# Substitutions in a minibinder against an Acidithiobacillus ATPase

The target is an ATPase from Acidithiobacillus, or possibly one domain of it.

Target sequence: MTRDPWHYPRTDLADQYLKTLDIGLIKSLALFAQRRMGKTEFLRKDLVPAAEQAGYITIYVSLWESREDPEAVLLDAIQKAAEGEGYIPDIRRRLGRPGSKIGVGANAGTVGAQASWEQGTAEASNRMLDLRQWMNTLAQKKKPTLLLVDEIQSLADEKRYGALVAALRSALDKHGDQIKAVFTGSSSEGLQRMFQKEKAPLFQFSHQIPFPQMGPEFVWHMLRAFTNATQRQLNEAEAWQAFIDLALVPEHFRLMMANMIQLGSTDIATALREVKTAIQESAEYPSRWAELTPIDQAVLGIIVEGQKPYAQESRELIAQRMEIAAKGVTSGVIQRSITRMCTKGVIATTGNREYLVEDRAFAAWIEQAVLHN

Starting minibinder sequence: MSEQEEKAFEFGRRRYPGVSDELIRRLVAKAYENTKIFFPEDTEESFLLLVVSAISYVNSELERRAR

Predicted structure:
């Protein structure tokens, strides 16, 4: 099969994650990666293949595609792997689109297990017994298993999914030498609910591991693909600067490439401006900014500039920008602003009163179009 | 016209208030058809490409007419 020339392979990163799990001290990883930063593509096209080459049975589940019934999606994937069927992400995506059915596989070798699955998933207690049985079956296979659960924060509702998460954790604890897990999410607040807080259902269960940003080698790969597709050359330094201006968001850089190919263009500066306009309008950045209160705008601006919002200098700058007395910008005012924006998913804490904007392109727009000049 | 085409048309009207509705609608339709080459299904990614392409087509048309 022809390999996707637009996929930038990160096999060294995949090998690093697998080596961390193979040492045996750490049995599961948790990683945060904002959407459009290449996380899902990495998991499916780099980590899954590397794990399979290393001898793992792999189970990839995207809970985002089945937000209405993430339990059924997870259980179906585990059942199919225990019964000898591999779960393929492409099949899950097609099943997870509107009108999708939780797949009853067409594979003839699983008729009896399929009937048991349908009967067992009708009641919550039966499903948890089935989950335990399937995990025991996986643990007895000759190959180790790697369970990858993308968007794990979809299970953060303790009342709805607490029994499922507890059963999953118990099985993974019991079978940690044979079944490894990678949990990922694109919501920092959601991951904190799952892993970070003392009452979190997976508290201290997983090792937090970074998902690094793309660098110049991603750009070089894209430029080679562009040249192979068009027989035309793009300037490397200009393309790298364009990627920086797109906040290192790989999907947006690919969008620029697609636009240029569509037009038969090599004019990066024009494509960059047009892509940035499309991004801000489709995501409604001006409206999202305008809906923030003046204090939220001022605090967010400080965070975008990389400053600490509780610092005295930041409070004075906020007051100056809002044209109010400095004593009116108290720690309580800032705390309420931060809490409000965290709840809305605008910002996330990284600990120790440090914050980041969850949407990197929005932060870049604020810096470039609102705060600059 | 699809939901994405209508959204892109409304964007074009706001961004280019001096351009007729007919021209914007025609160029958005062209952009939509070309976007389908890359993304046969309507997705968030396809909408972004549609909007970029519509911007590119309107800008090119305005430059041509200014000559």
């Amino acid at each position: 099969m022809t390999r996707d020339p637009w996929h930038y392979p990160r096999t060294d990163l995949a090998d690093q994650y697998l080596k961390t799990l193979d040492i045996g001290l750490i049995k599961s990883l948790a990683l945060f990666a904002q959407r459009r930063m290449g996380k899902t593509e990495f998991l499916r096209k780099d980590l899954v293949p590397a794990a399979e080459q290393a001898g793992y049975i792999t189970i990839y589940v995207s809970l985002w595609e089945s937000r209405e019934d993430p339990e059924a999606v997870l259980l179906d994937a585990i059942q199919k792997a225990a019964e000898g069927e591999g779960y393929i992400p492409d099949i899950r995506r097609r099943l997870g689109r509107p009108g999708s059915k939780i797949g009853v596989g067409a594979n003839a070798g699983t008729v009896g297990a399929q009937a048991s699955w349908e009967q067992g998933t009708a009641e919550a207690s039966n499903r948890m017994l089935d989950l335990r049985q399937w995990m025991n079956t996986l643990a007895q296979k000759k190959k180790p298993t790697l369970l990858l659960v993308d968007e794990i924060q979809s299970l953060a509702d303790e009342k709805r999914y607490g029994a499922l998460v507890a059963a999953l954790r118990s099985a993974l604890d019991k079978h940690g030498d044979q079944i490894k897990a990678v949990f990922t999410g694109s919501s920092s607040e959601g991951l904190q609910r799952m892993f970070q807080k003392e009452k979190a259902p997976l508290f201290q269960f997983s090792h937090q591991i970074p998902f690094p940003q793309m660098g110049p080698e991603f750009v070089w790969h894209m430029l080679r693909a562009f040249t192979n597709a068009t027989q035309r050359q793009l300037n490397e330094a200009e393309a790298w600067q364009a990627f920086i201006d797109l906040a290192l968001v790989p999907e947006h850089f690919r969008l620029m490439m697609a636009n240029m190919i569509q037009l038969g263009s090599t004019d990066i500066a024009t494509a960059l401006r047009e892509v940035k306009t499309a991004i801000q309008e489709s995501a409604e950045y001006p409206s999202r900014w305008a809906e923030l209160t003046p204090i939220d705008q001022a605090v967010l601006g400080i965070i975008v500039e990389g400053q600490k919002p509780y610092a005295q200098e930041s409070r004075e700058l906020i007051a100056q920008r809002m044209e109010i007395a400095a004593k009116g910008v108290t720690s309580g005012v800032i705390q309420r602003s931060i809490t409000r924006m965290c709840t809305k998913g605008v910002i996330a804490t990284t600990g120790n009163r440090e914050y980041l904007v969850e949407d990197r392109a929005f932060a870049a727009w604020i810096e470039q179009a609102v705060l600059h000049n | 016209m699809s939901e994405q085409e209508e959204k892109a048309f409304e964007f074009g009207r706001r961004r280019y208030p001096g351009v007729s509705d007919e021209l914007i609608r025609r160029l958005v339709a062209k952009a939509y058809e070309n976007t389908k080459i890359f993304f046969p299904e309507d997705t968030e990614e396809s909408f972004l490409l549609l909007v970029v392409s519509a911007i590119s087509y309107v800008n090119s048309e305005l430059e041509r007419r200014a000559r």

All structures and changes in binding described here are computed predictions, and none has been checked by experiment.

## Round 1: E44→D

Binder residue E44, in helix 3, forms a salt bridge with the target's R36. In the prediction, E44→D makes the binder neither appreciably tighter nor looser than the starting design.

Aspartate keeps the negative charge but is one methylene shorter, and D44 holds no lasting contact with the target. Since the bridge disappears at little cost, it probably contributes little, as is common for charge pairs that compete with water. The starting sequence remains the working design.

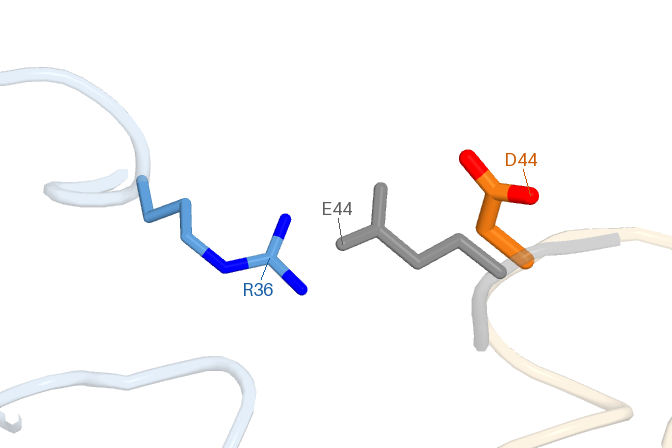
E44→D beside target R36, with the old side chain in gray, the new one in orange and the target in blue. The close-ups each come from a single predicted structure, whose polar contacts are dashed; a bond that most other predictions lack is treated as absent in the text.

## Round 2: L48→I

Consider L48→I, which replaces a helix 3 leucine resting against the target's L255. Relative to the working design, the predicted affinity is raised.

I48 still meets L255 and also reaches target A278, I279 and S282. Nearby, binder F39 gains a contact with L255, while binder L49 loses L255 and binder V52 loses A278. Leucine and isoleucine are equal in size, so the likely explanation is shape: branching closer to the backbone seems to fit this largely nonpolar patch between target helices. I48 is carried forward.

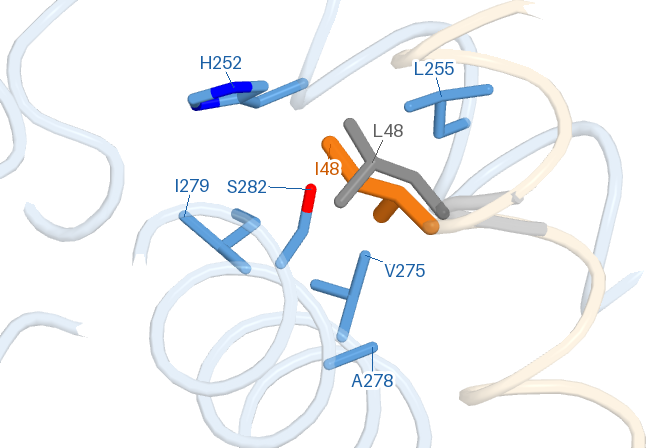
L48→I among target H252, L255, V275, A278, I279 and S282.

## Round 3: S60→Q

Binder S60 lies toward the end of helix 3 and makes no consistent contact with the target. Once S60→Q is made, the binder is expected to grip the target more tightly than the working design does.

Q60 only grazes the target's L263. A longer side chain may help by reaching the rim of the interface, and glutamine also favors a helix more than serine does, but so faint a contact does not explain the gain by itself. Q60 joins the working design.

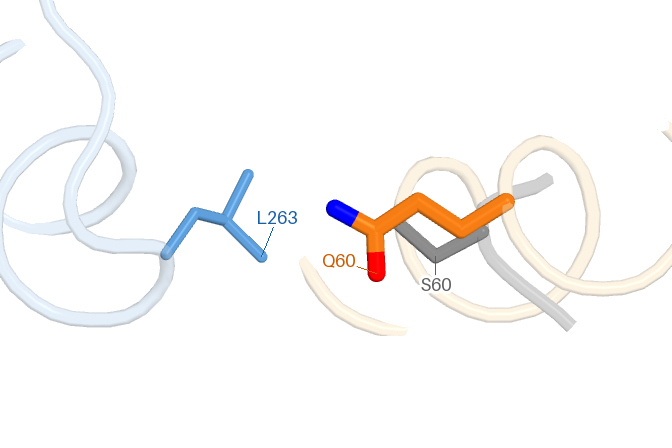
S60→Q shown with target L263.

## Round 4: V52→R

Binder V52, in the middle of helix 3, sits against target N259, E274 and V275. V52→R is predicted to make this a far looser binder than the working design.

The variant cannot be placed reliably on the target, so its contacts are unknown. A plausible reading is that the helices approach too closely here to admit a long, charged side chain, even with the acidic E274 nearby. The substitution is dropped.

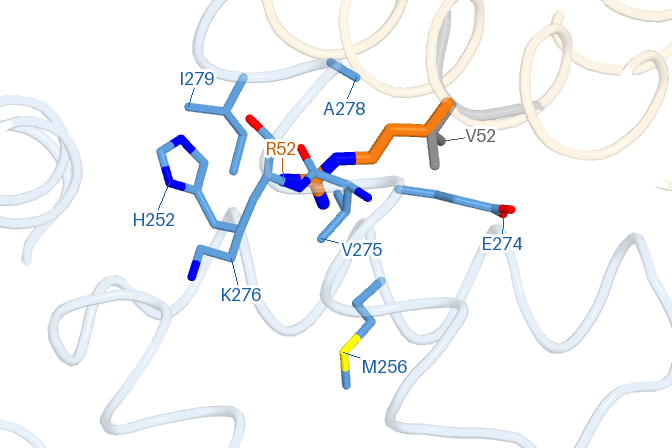
V52→R laid onto the earlier design's pose, with target H252, M256, E274, V275, K276, A278 and I279.

## Round 5: I48→L

Consider I48→L, which restores the original leucine where the binder's isoleucine touches target L255, A278, I279 and S282. Relative to the working design, the computed affinity is lowered.

L48 reaches only L255, and binder F39 loses its own contact with that residue. Binder R15 and I55 gain contacts with target T277 and A278, respectively, but these apparently do not compensate. The result mirrors round 2, now with Q60 present, and supports the idea that side-chain shape matters here. I48 stays.

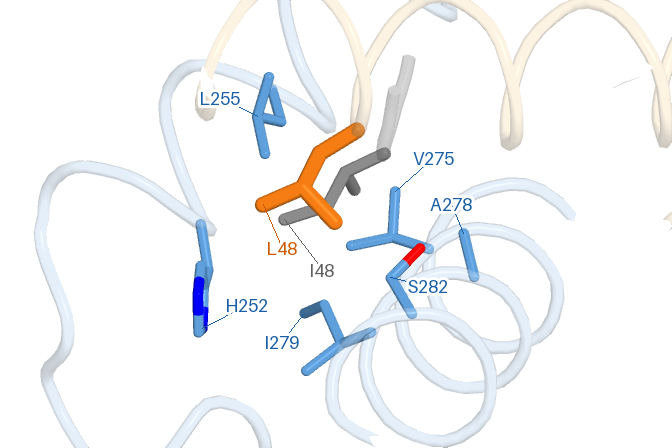
I48→L among target H252, L255, V275, A278, I279 and S282.

## Round 6: F47→H

Binder F47, in helix 3, leans on the target's S282. Once F47→H is made, the modelled binder holds the target about as tightly as the working design does.

H47 keeps the S282 contact, although binder I48 loses it. Binder V52 now touches target A278, and binder S53 forms a hydrogen bond with target N259. A smaller, more polar ring seems to serve equally well beside a serine, suggesting that this position depends little on burying nonpolar surface. The working design keeps F47.

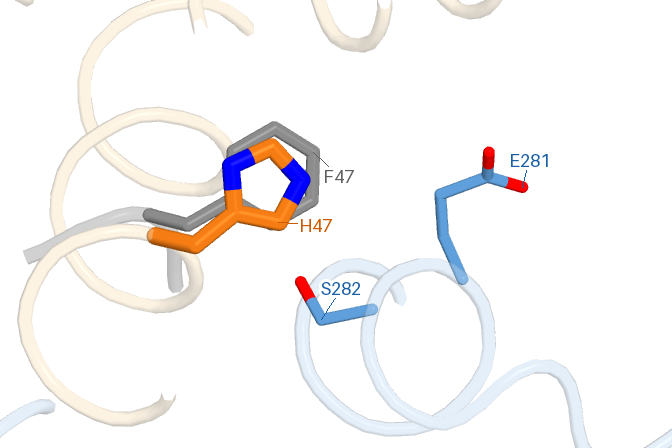
F47→H beside target E281 and S282.

## Round 7: R15→K

Binder R15 belongs to helix 1 and only brushes the target's T277. By prediction, R15→K makes the binder much looser than the working design.

K15 retains the positive charge and makes a similarly faint contact, now with target E281. These contacts do not account for so large a loss. Arginine's flat guanidinium group offers more hydrogen bonds than lysine's amine and might help organize the binder's own helices, though that is conjecture. R15 is retained.

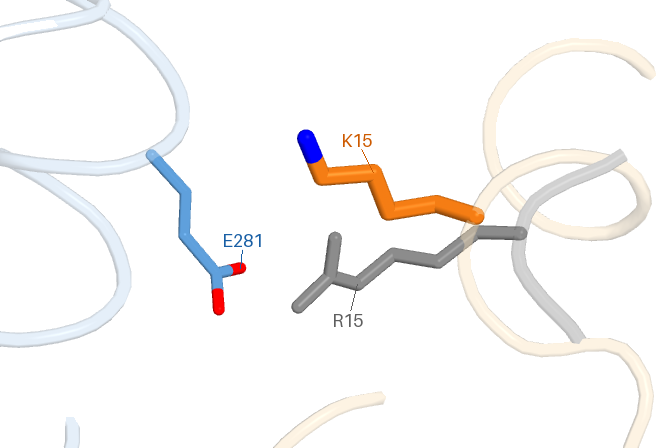
R15→K near target E281, with the old binder laid onto the new pose.

## Round 8: V52→A

Consider V52→A, at the helix 3 valine that contacts target N259, E274 and V275. The binder's predicted affinity rises above that of the working design.

A52 still touches E274 and V275 but no longer N259, and binder N59 loses its hydrogen bond to E274. The design thus improves while shedding contacts. Taken with the arginine result, this suggests a cramped site where a methyl group fits more comfortably. Alanine's strong preference for helices may also help. A52 is carried forward with I48 and Q60.

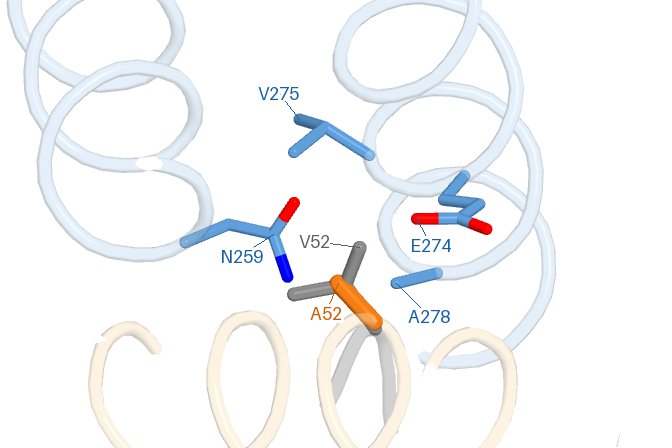
V52→A among target N259, E274, V275 and A278.

## Round 9: Q4→L

Binder Q4 sits near the start of helix 1 and has no stable contact with the target. With Q4→L in place, the binder is expected to grip about as tightly as the working design.

L4 is likewise out of reach. Elsewhere, binder S53 gains a backbone hydrogen bond with target N259, and binder A52 loses touch with target V275. Shifts so far from the substitution may simply reflect variation between modelled poses. The working design keeps Q4.

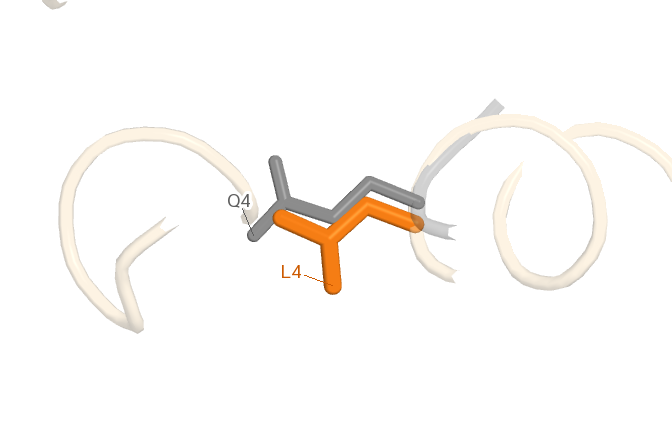
Q4→L, with no target residue close enough to be drawn.

## Round 10: V51→F

Binder V51, in helix 3, lies against the target's A278. V51→F is computed to give a far looser binder than the working design.

F51 keeps A278 and extends to target E281. Binder N59 regains its hydrogen bond to target E274, while binder I48 loses target S282. The contacts alone do not explain the large drop. Perhaps the broad, rigid ring cannot settle against the target helix without straining the surrounding fit. The substitution is set aside.

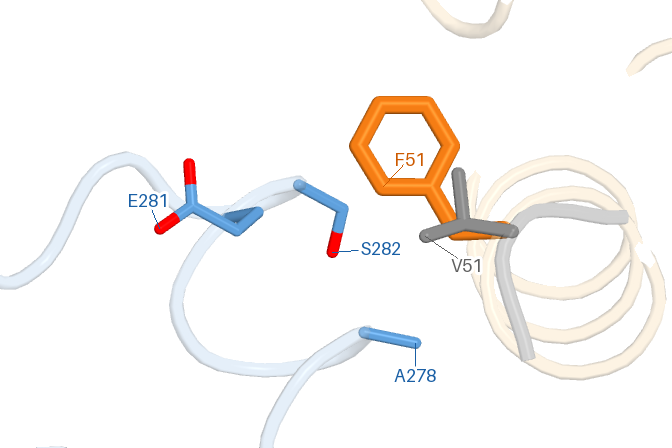
V51→F facing target A278, E281 and S282.

## Round 11: V51→L

Consider V51→L, a different replacement for the same binder valine beside target A278. Relative to the working design, the modelled affinity is raised.

L51 spans target A278, E281 and S282, while binder I48 gives up S282 and binder A52 gives up target V275. Leucine reaches farther than valine but is smaller and more adaptable than phenylalanine, so it probably covers this stretch of helix without crowding it. It is also a better helix former than either. L51 enters the working design.

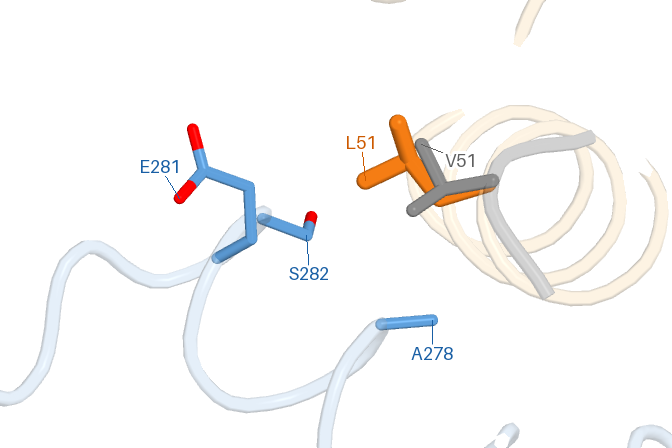
V51→L facing target A278, E281 and S282.

## Round 12: L49→N

Binder L49, in helix 3, nestles against target A258, N259 and Q262. Once L49→N is made, the binder is predicted to grip far more loosely than the working design does.

N49 trades that packing for a hydrogen bond to Q262. Binder A52 recovers target V275, but binder F38 loses A258, binder E45 loses target L255, and binder E44 loses a salt bridge to target R35. The likely cause is the loss of buried nonpolar surface. A new hydrogen bond seldom repays that, because both partners must first give up bonds to water. L49 stays.

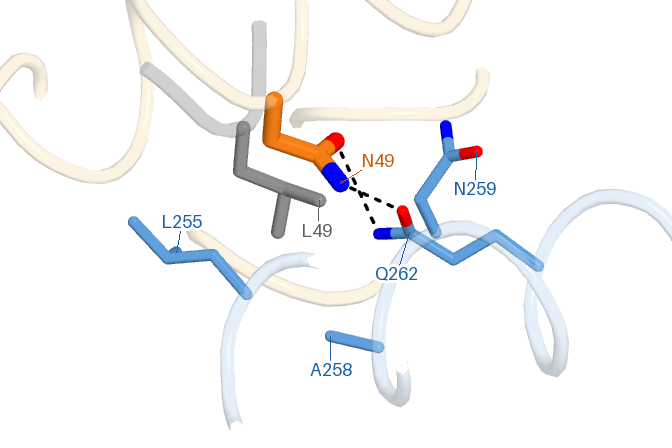
L49→N among target L255, A258, N259 and Q262.

## Round 13: Q60→M

Binder Q60, late in helix 3, makes glancing contact with the target's L263. In the prediction, Q60→M leaves the binder about as tight as the working design.

M60 skims L263 in much the same way, and the salt bridge between binder E44 and target R35 disappears without evident cost. Glutamine's amide therefore seems dispensable. What glutamine and methionine share, and serine lacks, is length and a good helix propensity. The working design keeps Q60.

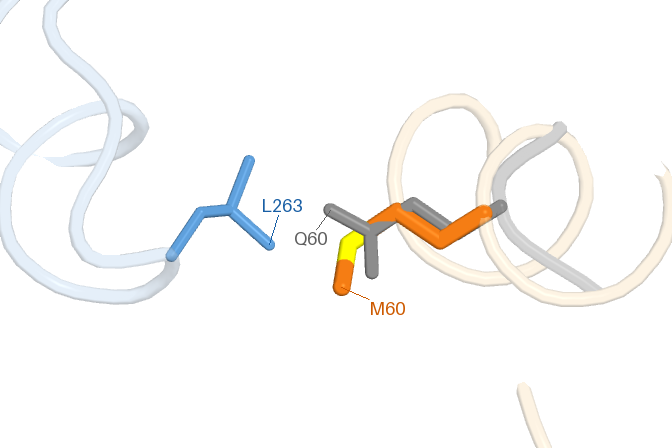
Q60→M shown with target L263.

## Round 14: S56→G

Consider S56→G, which removes a helix 3 side chain that hydrogen-bonds to target N259 and E274 and rests on target L263. The computed affinity is roughly level with that of the working design.

G56 has only faint contact with L263 and E274. However, binder Y57 and Q60 gain hydrogen bonds to the target backbone at Q262 and L263, respectively, and binder A52 settles against E274. These gains may offset the lost serine bonds, or those bonds may have been worth little to begin with. S56 is retained.

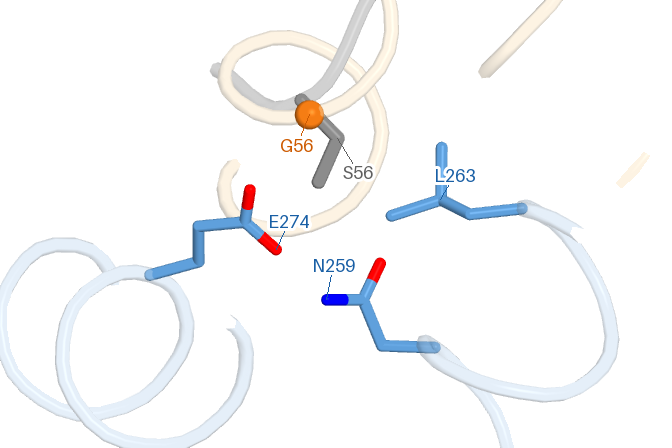
S56→G among target N259, L263 and E274.

## Round 15: L49→T

Here threonine replaces the binder leucine that contacts target A258, N259 and Q262. L49→T is predicted to make a much looser binder than the working design.

T49 only lightly meets target L255, N259 and Q262. Binder F38 and F39 lose A258 and L255, respectively, and binder E44 loses its bridge to target R35. Gains by binder I48 at target S282 and binder A52 at target E274 do not make up the difference. Like asparagine, threonine is shorter and more polar than leucine, which suggests that this site needs a sizeable nonpolar group. L49 stays.

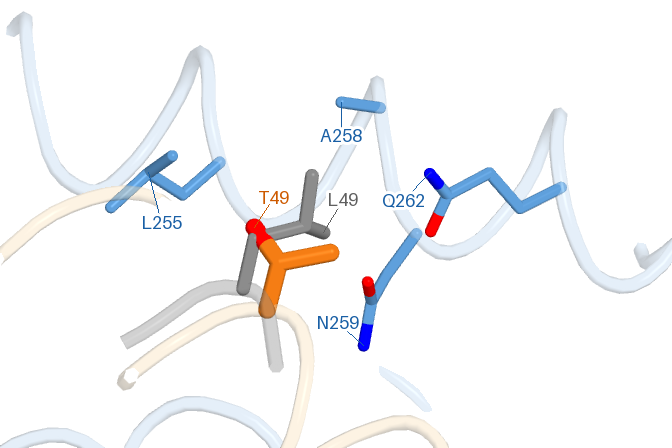
L49→T among target L255, A258, N259 and Q262.

## The resulting design

The best design of the series carries L48→I, V51→L, V52→A and S60→Q. It is predicted to bind far better than the starting design, and its interface is modelled with confidence.

Final sequence: MSEQEEKAFEFGRRRYPGVSDELIRRLVAKAYENTKIFFPEDTEESFILLLASAISYVNQELERRAR

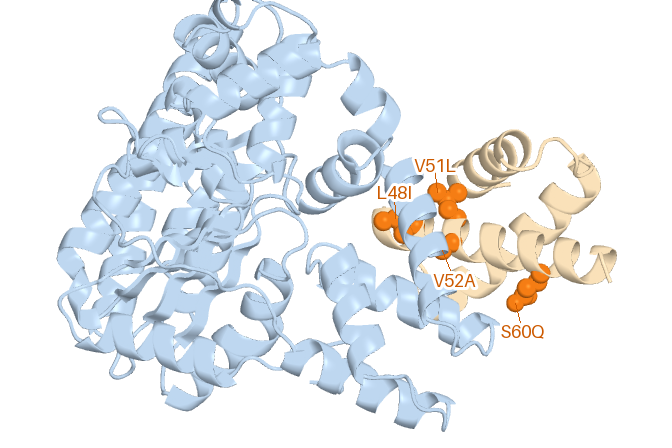
The whole final complex, with the target in pale blue, the binder in pale orange and the side chains that differ from the start as orange spheres.

## What this target wants from a binder

The predictions favor a closely fitted nonpolar face on binder helix 3, laid against the target helices that carry L255 to L263 and E274 to S282. Binder position 49 does best with leucine against target A258, N259 and Q262. Position 48 prefers isoleucine to leucine, linking target L255 with A278 and I279. Position 51 favors leucine along target A278, E281 and S282, and position 52 favors the small alanine.

At the edges, the predictions favor keeping arginine at binder position 15 and placing a longer residue, glutamine or methionine, at 60. They are largely indifferent to the substitutions tried at binder positions 4, 44, 47 and 56, even where a salt bridge or hydrogen bonds are lost.

The choices to avoid are short polar residues at binder position 49, phenylalanine at 51, arginine at 52 and lysine at 15, each of which brings a large predicted loss of affinity.